# Minibinder variants against an actinomycete AMP-binding enzyme

The binder covers a surface formed by a short helix near the start of the target chain and the strands beside it, where greasy side chains lie among charged ones. The target is an AMP-binding enzyme from Actinomycetes, possibly just one domain of it, and the binder is a helical protein of 72 residues. All structures and binding outcomes here are computed, with none measured in the lab.

Target sequence: MRLVDRIKDLIKSGGEWISSVQLEAAILTHPDVEQVVVVARDDPRWVERPVAFVVLREHAAVTAEQLREHAAQQVASWWLPDEFVLVDAIPTTGTGKASKEALRRSLRSA

Starting binder: HNYLVRLLRKILYKLVRMLFGKMPEAFINSLYREIDEMSEEELEEVVEELREYFKESGVFEKALREAEKEMQ

Predicted starting complex, target first:
Amino acid sequence: MRLVDRIKDLIKSGGEWISSVQLEAAILTHPDVEQVVVVARDDPRWVERPVAFVVLREHAAVTAEQLREHAAQQVASWWLPDEFVLVDAIPTTGTGKASKEALRRSLRSA
Amino acid sequence: HNYLVRLLRKILYKLVRMLFGKMPEAFINSLYREIDEMSEEELEEVVEELREYFKESGVFEKALREAEKEMQ
Repeated sequence: MRLVDRIKDLIKSGGEWISSVQLEAAILTHPDVEQVVVVARDDPRWVERPVAFVVLREHAAVTAEQLREHAAQQVASWWLPDEFVLVDAIPTTGTGKASKEALRRSLRSA
Repeated sequence: HNYLVRLLRKILYKLVRMLFGKMPEAFINSLYREIDEMSEEELEEVVEELREYFKESGVFEKALREAEKEMQ
């Protein structure tokens, strides 16, 4: 991963920069997780907070709280996503890459 | 070493500290090593890309001003 890409994936939260890439990597180590994308959600107090969208492997029974506990073993508490949203699929761009923009948009319309 | 290379490196060091300052020092030092290994061409490309990326936030301009002060 290039330095530029690591910088572009940062989430500005409470005067601190959180690495969405490092959060994704931490969550992905859980054996029941098929795919994860972390995006910023606007927050009136902290500017931005991370939200994780997670696709579970077939027949997985893990809960959002168990995923949070798993991530807590690997990242600082401030970095923990405010929400783990379990989804059937993550939207893709025309090139087949995960669309963080589509996910961010879904949070604004909620 | 030439002035441009030193300035571009200092800009990137300042950006790394501003953006990753809460990370373990070993992680930050690994980023500094990546910067130190970049050619002049790579430095120019990365700095220009980050200048454009941060053009509306003021983050890049702060790093630039701090780097320029240290060159004096």

In the starting model, the binder lies across the target's helical residues L3, V4, R6, I7 and K8 and reaches its strand residues L10 and W17. Edits always refer to the binder, and target residues are identified as such. Each variant is built on and compared with the current lead, initially the starting design.

## 1. L31M/E34K/L50V/V59A

In helix 2, L31 rests on target L3 and E34 forms a salt bridge with target R6. L50 in helix 3 covers target V4 and I7, while V59 in helix 4 has no stable contact.

The modelled interface deteriorates sharply, and the variant cannot be placed reliably. Lysine at 34 would face a like charge on the target's arginine, a plausible cause that cannot be separated from the other edits.

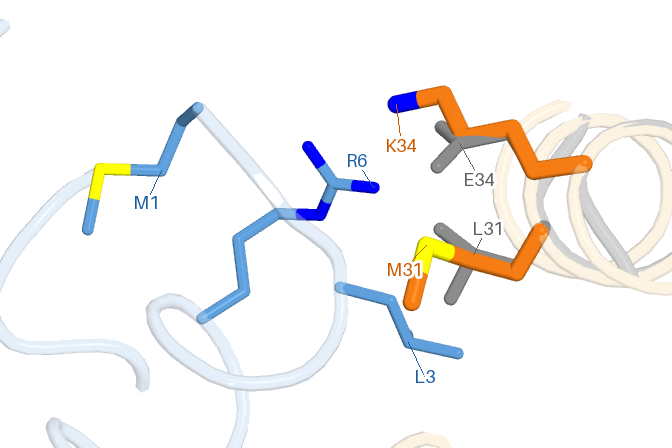
L31M and E34K near target M1, L3 and R6, with old side chains in gray, new ones in orange and target residues in blue. These views use one predicted model apiece and draw its polar contacts as dashes; the discussion ignores those that don't recur across predictions.

## 2. F54L/S57Y

Both edits fall in helix 3. F54 lies against target I7, and S57 makes no lasting contact.

The pair is predicted to improve binding and enters the current lead. L54 still meets target I7, while Y57 lies against target K12 and W17 and hydrogen-bonds to target E48. Binder M23 also picks up target Q22. Tyrosine probably helps by reaching strands that serine cannot, although the leucine may contribute.

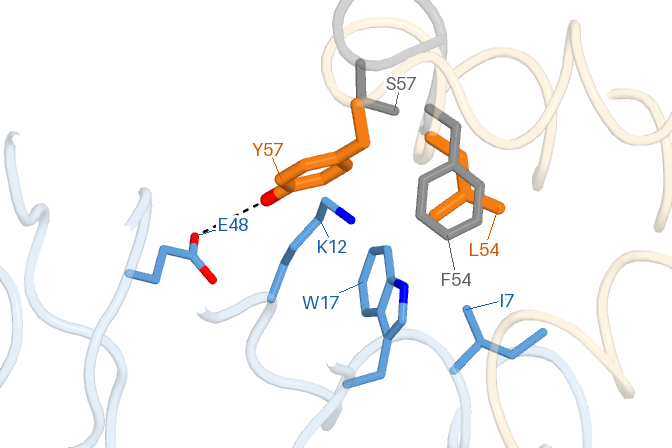
S57Y and F54L with target I7, K12, W17 and E48.

## 3. F20Y/E34D/L50F/Y53N

F20, in the loop after helix 1, sits against target R6, I7 and L10. E34 pairs with target R2 and R6, and L50 covers target V4 and I7. Y53 in helix 3 leans on target K8 and hydrogen-bonds to its backbone.

Predicted affinity is much lower, with no trustworthy binding arrangement. Asparagine probably falls short of the backbone that Y53 reaches, and a ring at 50 may crowd the target helix.

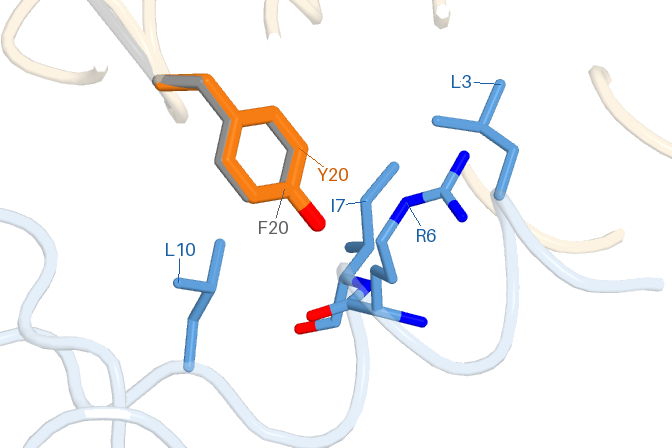
F20Y beside target L3, R6, I7 and L10.

## 4. E49P/Y57V

E49 in helix 3 touches target V4 and forms a salt bridge with target K8. Y57 contacts target K12, W17 and E48.

The variant scores far below the current lead, and its position on the target is uncertain. Proline lacks the backbone NH that a helix needs and may distort helix 3. Valine has neither tyrosine's reach nor its hydroxyl, so either edit could be responsible.

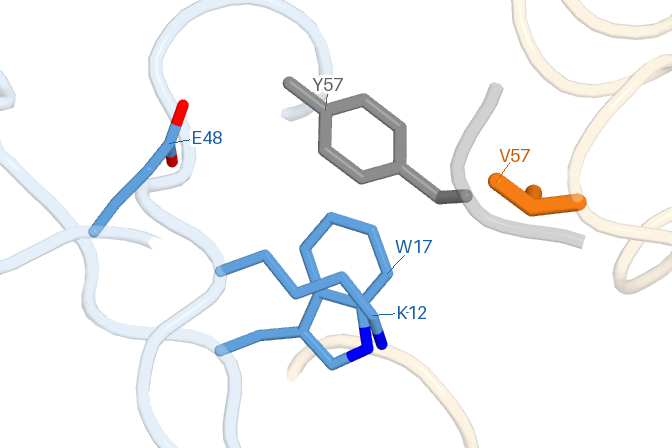
Y57V with target K12, W17 and E48.

## 5. F20Y/E34Q/M38I/L54F

F20 contacts target R6, I7 and L10, and E34 pairs with target R2 and R6. M38, in the loop after helix 2, touches target L3, while L54 meets target I7.

These edits are predicted to impair binding severely, leaving no dependable model of the complex. Glutamine gives up the charge at 34, and tyrosine brings a hydroxyl to a largely greasy site. Either could cost something, though no edit is isolated.

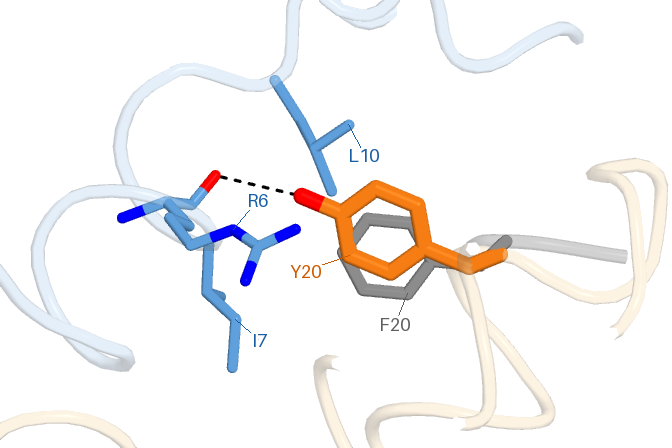
F20Y against target R6, I7 and L10.

## 6. M23F/E49N

Loop residue M23 touches target Q22. E49 contacts target V4 and pairs with target K8.

Predicted affinity is essentially unchanged, and the current lead stays. F23 rests on target S19, N49 hydrogen-bonds to target K8, and binder L12 gains contact with target L3. The salt bridge at 49 appears replaceable, unless the other changes mask its loss.

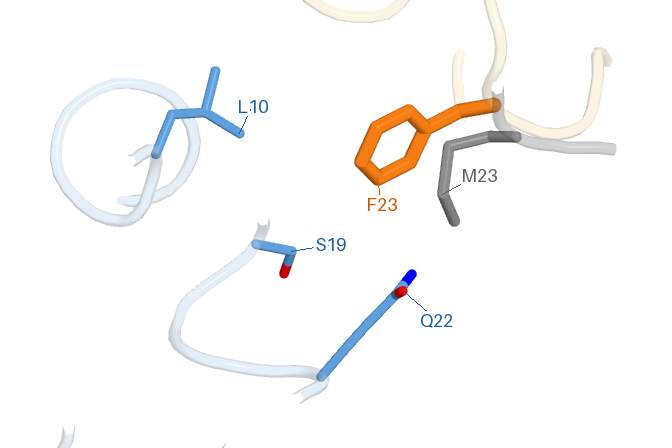
M23F near target L10, S19 and Q22.

## 7. F20K/Y53K

F20 lies on target R6, I7 and L10, while Y53 holds target K8 through both side chain and backbone.

The variant scores far below the current lead and finds no convincing placement. Each edit swaps an aromatic ring for a positive charge next to a positive target residue, so lost packing and repulsion are both likely.

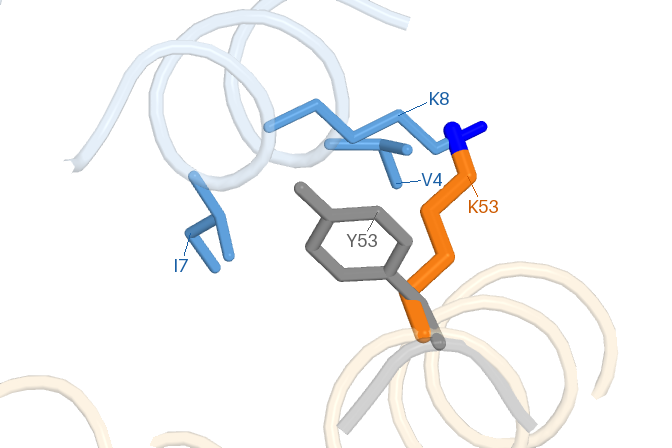
Y53K beside target V4, I7 and K8.

## 8. F20N/F27W/L31H/I35E

F20 covers target R6, I7 and L10. Along helix 2, F27 grazes target R6, L31 contacts target L3 and R6, and I35 meets target L3.

The modelled interface deteriorates greatly, to the point that no placement is reliable. Polar side chains at 20, 31 and 35 probably make poor partners for the target's leucines and isoleucine. The effect of W27 is unknown.

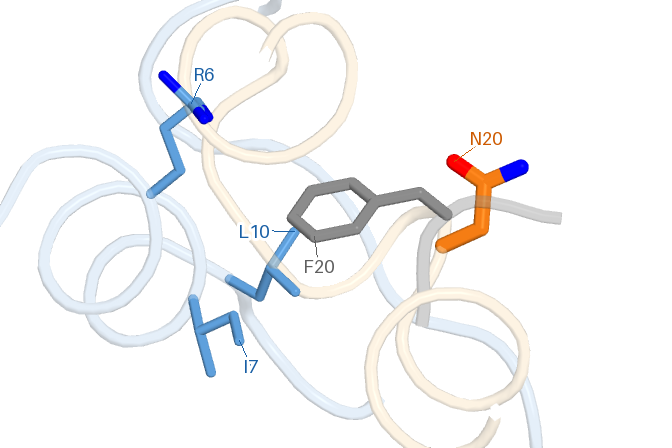
F20N with target R6, I7 and L10.

## 9. F20A/E49H

F20 sits against target R6, I7 and L10, and E49 contacts target V4 and K8.

Predicted affinity is far lower, and the model cannot settle on a bound arrangement. Since position 49 tolerates asparagine in variant 6, the missing ring at 20 is the stronger suspect, though histidine may do harm of its own.

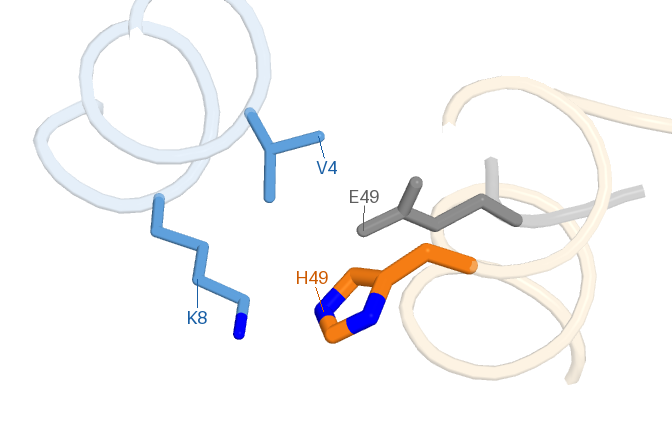
E49H next to target V4 and K8.

## 10. K14N/M23H/F27E/L31Y

K14 in helix 1 has no stable contact, and M23 touches target Q22. F27 just brushes target R6, while L31 lies on target L3 and R6.

The modelled interface improves, and all four edits join the current lead. Y31 keeps both of leucine's partners, H23 lightly touches target L10, S19 and Q22, and neither N14 nor E27 holds a contact. Binder V59 now reaches target W17. Tyrosine's broad ring may cover the target's leucine and arginine well, but the contacts do not single out a cause.

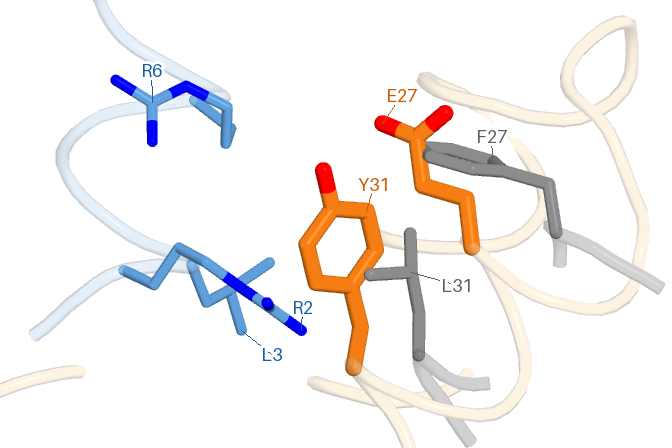
L31Y and F27E near target R2, L3 and R6.

## 11. F20Y/S30H/I35T/Y57F

F20 contacts target R6, I7 and L10. S30 in helix 2 has no steady partner, and I35 meets target L3. Y57 lies against target K12, W17, V47 and E48, hydrogen-bonding to the last.

This set is predicted to impair binding. Y20 keeps target L10 and gains S19 but leaves R6 and I7. F57 retains only target K12 and W17, T35 loses its contact, and H30 grazes target R6. Elsewhere, binder V16 leaves target L3, Y31 leaves target R6, and K22 loses a salt bridge with target E16.

Binder E27 and E34 both gain salt bridges with target R6. These apparently fail to make up for the lost packing and hydrogen bond.

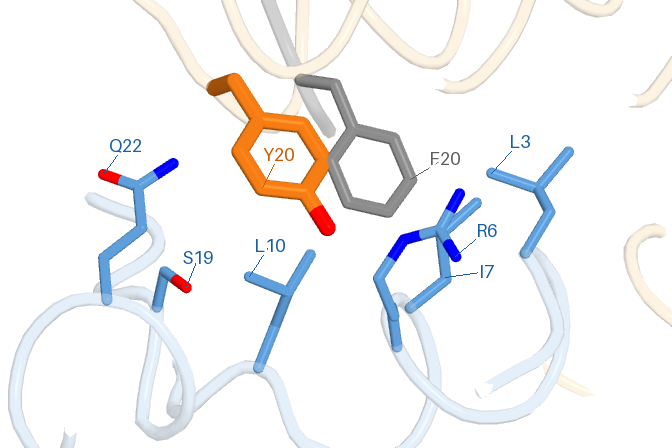
F20Y among target L3, R6, I7, L10, S19 and Q22.

## 12. L19Y/H23N/E34K/V46K

L19 in helix 1 nestles among target I7, L10 and W17, and H23 brushes target L10, S19 and Q22. E34 now lies against target R2 and L3 and hydrogen-bonds to their backbone. V46 in helix 3 touches target V4.

The variant scores far below the current lead, without a credible placement. Tyrosine may be too large for the niche at 19, and lysine at 34 cannot accept hydrogen bonds as glutamate does.

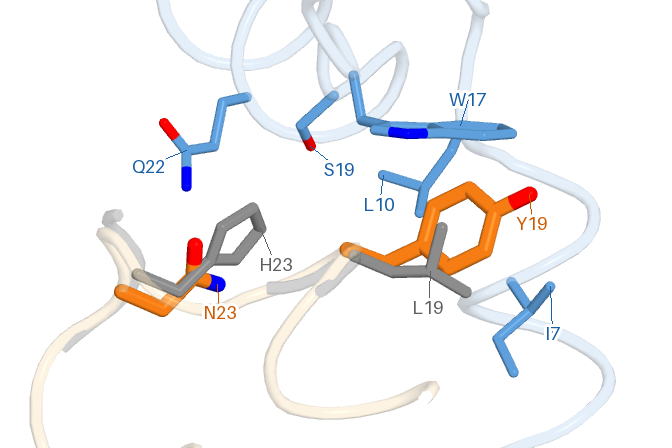
L19Y and H23N with target I7, L10, W17, S19 and Q22.

## 13. L19Y/Y31H/L50I/Y57M

L19 contacts target I7, L10 and W17, and Y31 covers target L3 and R6. L50 meets target V4 and I7, while Y57 spans target K12, W17, V47 and E48.

Predicted affinity is much lower, and the complex is again unresolved. L19Y is shared with variant 12, which fits the idea of crowding there. Removing the tyrosines at 31 and 57 could be just as costly.

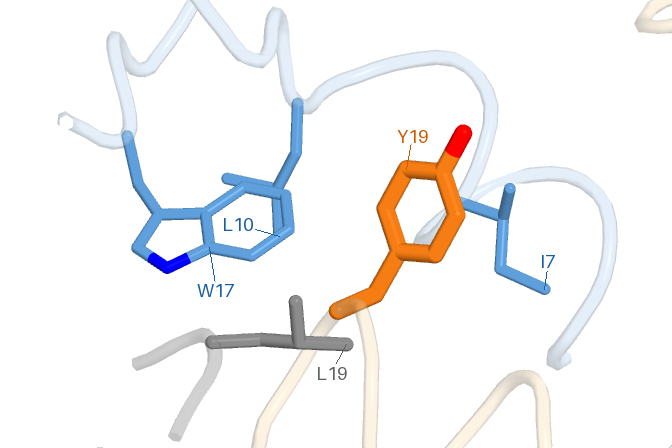
L19Y beside target I7, L10 and W17.

## 14. E34R/L50F

E34 hydrogen-bonds to the backbone of target R2 and L3, and L50 rests on target V4 and I7.

The two edits are predicted to impair binding heavily, and no placement is dependable. Exposed backbone NH groups at the start of a helix generally favor a carboxylate, so arginine is probably a poor match. Phenylalanine at 50, also present in variant 3, may be too bulky.

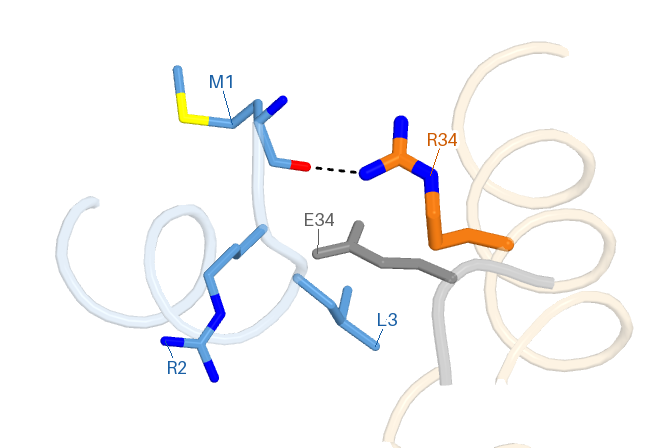
E34R near target M1, R2 and L3.

## 15. G21K/P24S/V46A/E68K

V46 touches target V4. Loop residues G21 and P24 and helix 4 residue E68 have no lasting contact with the target.

The variant scores above the current lead and replaces it, with all four edits retained. A46 meets target M1, while K21, S24 and K68 remain without steady partners. Binder H23 now hydrogen-bonds to the backbone of target W17 and rests on target W79, and E49 gains packing against target K8. The loop edits may let H23 settle into place, though this is not tested separately.

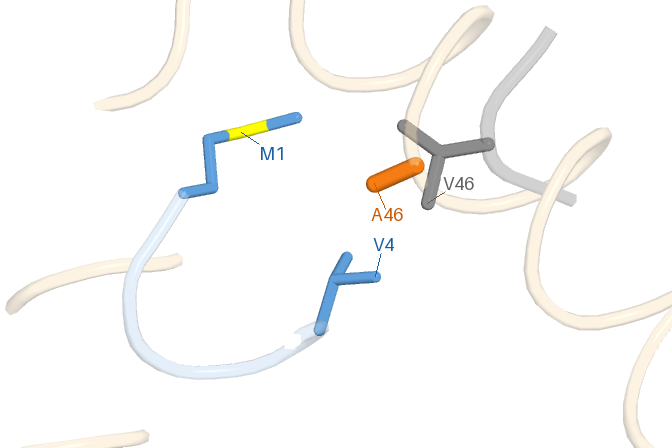
V46A with target M1 and V4.

## 16. H23W/Y31A/E42L/Y53E

H23 engages the backbone of target W17 and touches target W79, while Y31 covers target L3 and R6. E42 in helix 3 grazes target M1, and Y53 lies along target K8 and bonds to its backbone.

The modelled interface deteriorates sharply. W23 contacts target R6 in place of histidine's partners, A31 only skims target L3, and L42 holds no contact. E53 still touches target K8 but lacks the hydrogen bond. Binder F20 leaves target R6, and E34 trades its bond to the backbone of target R2 for a salt bridge with target R6. Lost backbone bonds and thinner packing probably share the blame.

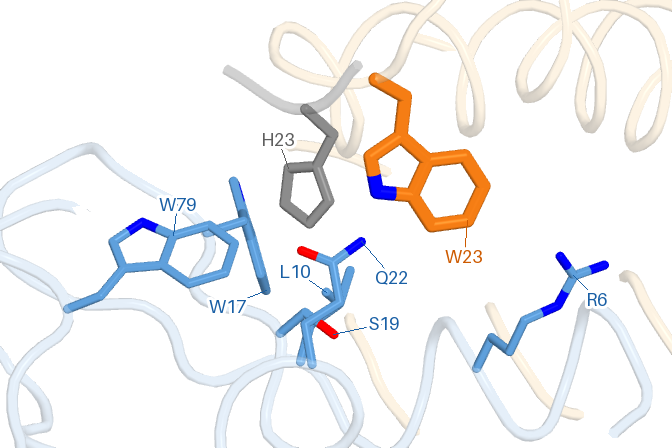
H23W among target R6, L10, W17, S19, Q22 and W79.

## 17. E34Y/L50V

E34 lies against target R2 and L3 and bonds to their backbone. L50 covers target V4 and I7.

Predicted affinity is lower. Y34 spreads over target M1, R2 and L3 without the backbone bonds, and V50 keeps leucine's partners. Binder E49 gains a salt bridge with target R2 and L54 reaches target W17, but H23 loses its bond to the target W17 backbone. The missing hydrogen bonds are a likely cause, although valine may also fill its site less well.

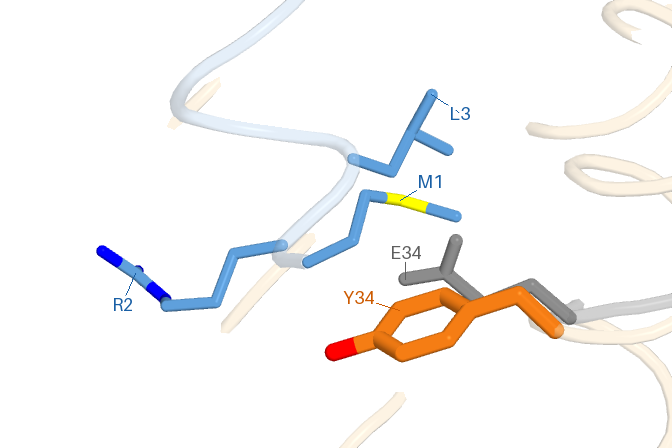
E34Y against target M1, R2 and L3.

## The resulting design

The best design is variant 15, which carries K14N/G21K/M23H/P24S/F27E/L31Y/V46A/F54L/S57Y/E68K. It scores far above the starting design, and its interface is predicted with confidence.

Final binder: HNYLVRLLRKILYNLVRMLFKKHSEAEINSYYREIDEMSEEELEEAVEELREYLKEYGVFEKALREAKKEMQ

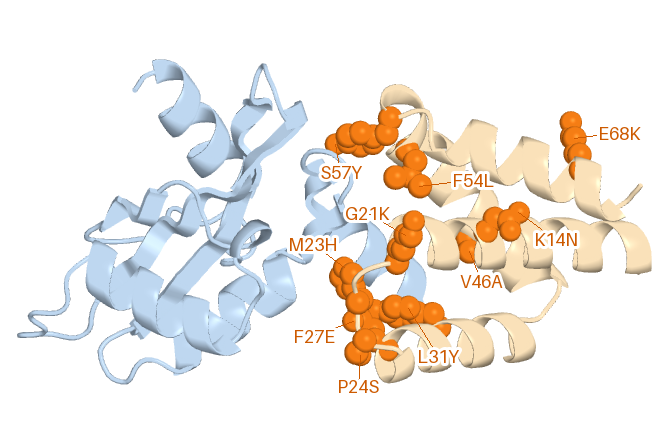
The whole final complex, with the target in pale blue, the binder in pale orange and side chains that differ from the start as orange spheres.

## What the predictions favor on this target

Because every variant combines edits, preferences at single positions remain inferences. The predictions favor hydrophobic cover over target L3, V4, I7, L10 and W17. The binder supplies this with F20, leucines at 19, 50 and 54, and Y31 and I35 over target L3. Every variant that replaces F20, L19, I35 or L50 scores below its lead.

Around that core, the models favor well-placed hydrogen bonds. Binder E34 meets the backbone of target R2 and L3, Y53 that of target K8, and H23 that of target W17. Y57 combines a ring against target K12 and W17 with a hydroxyl for target E48. Binder positions 23 and 49 show some latitude, and alanine suffices at 46.

The predictions argue against positive charge at binder positions 20, 34 and 53, larger rings at 19 and 50, small or polar replacements in the hydrophobic core, and proline within helix 3. Extra salt bridges to target R2 or R6 do not appear to repay lost packing or backbone hydrogen bonds.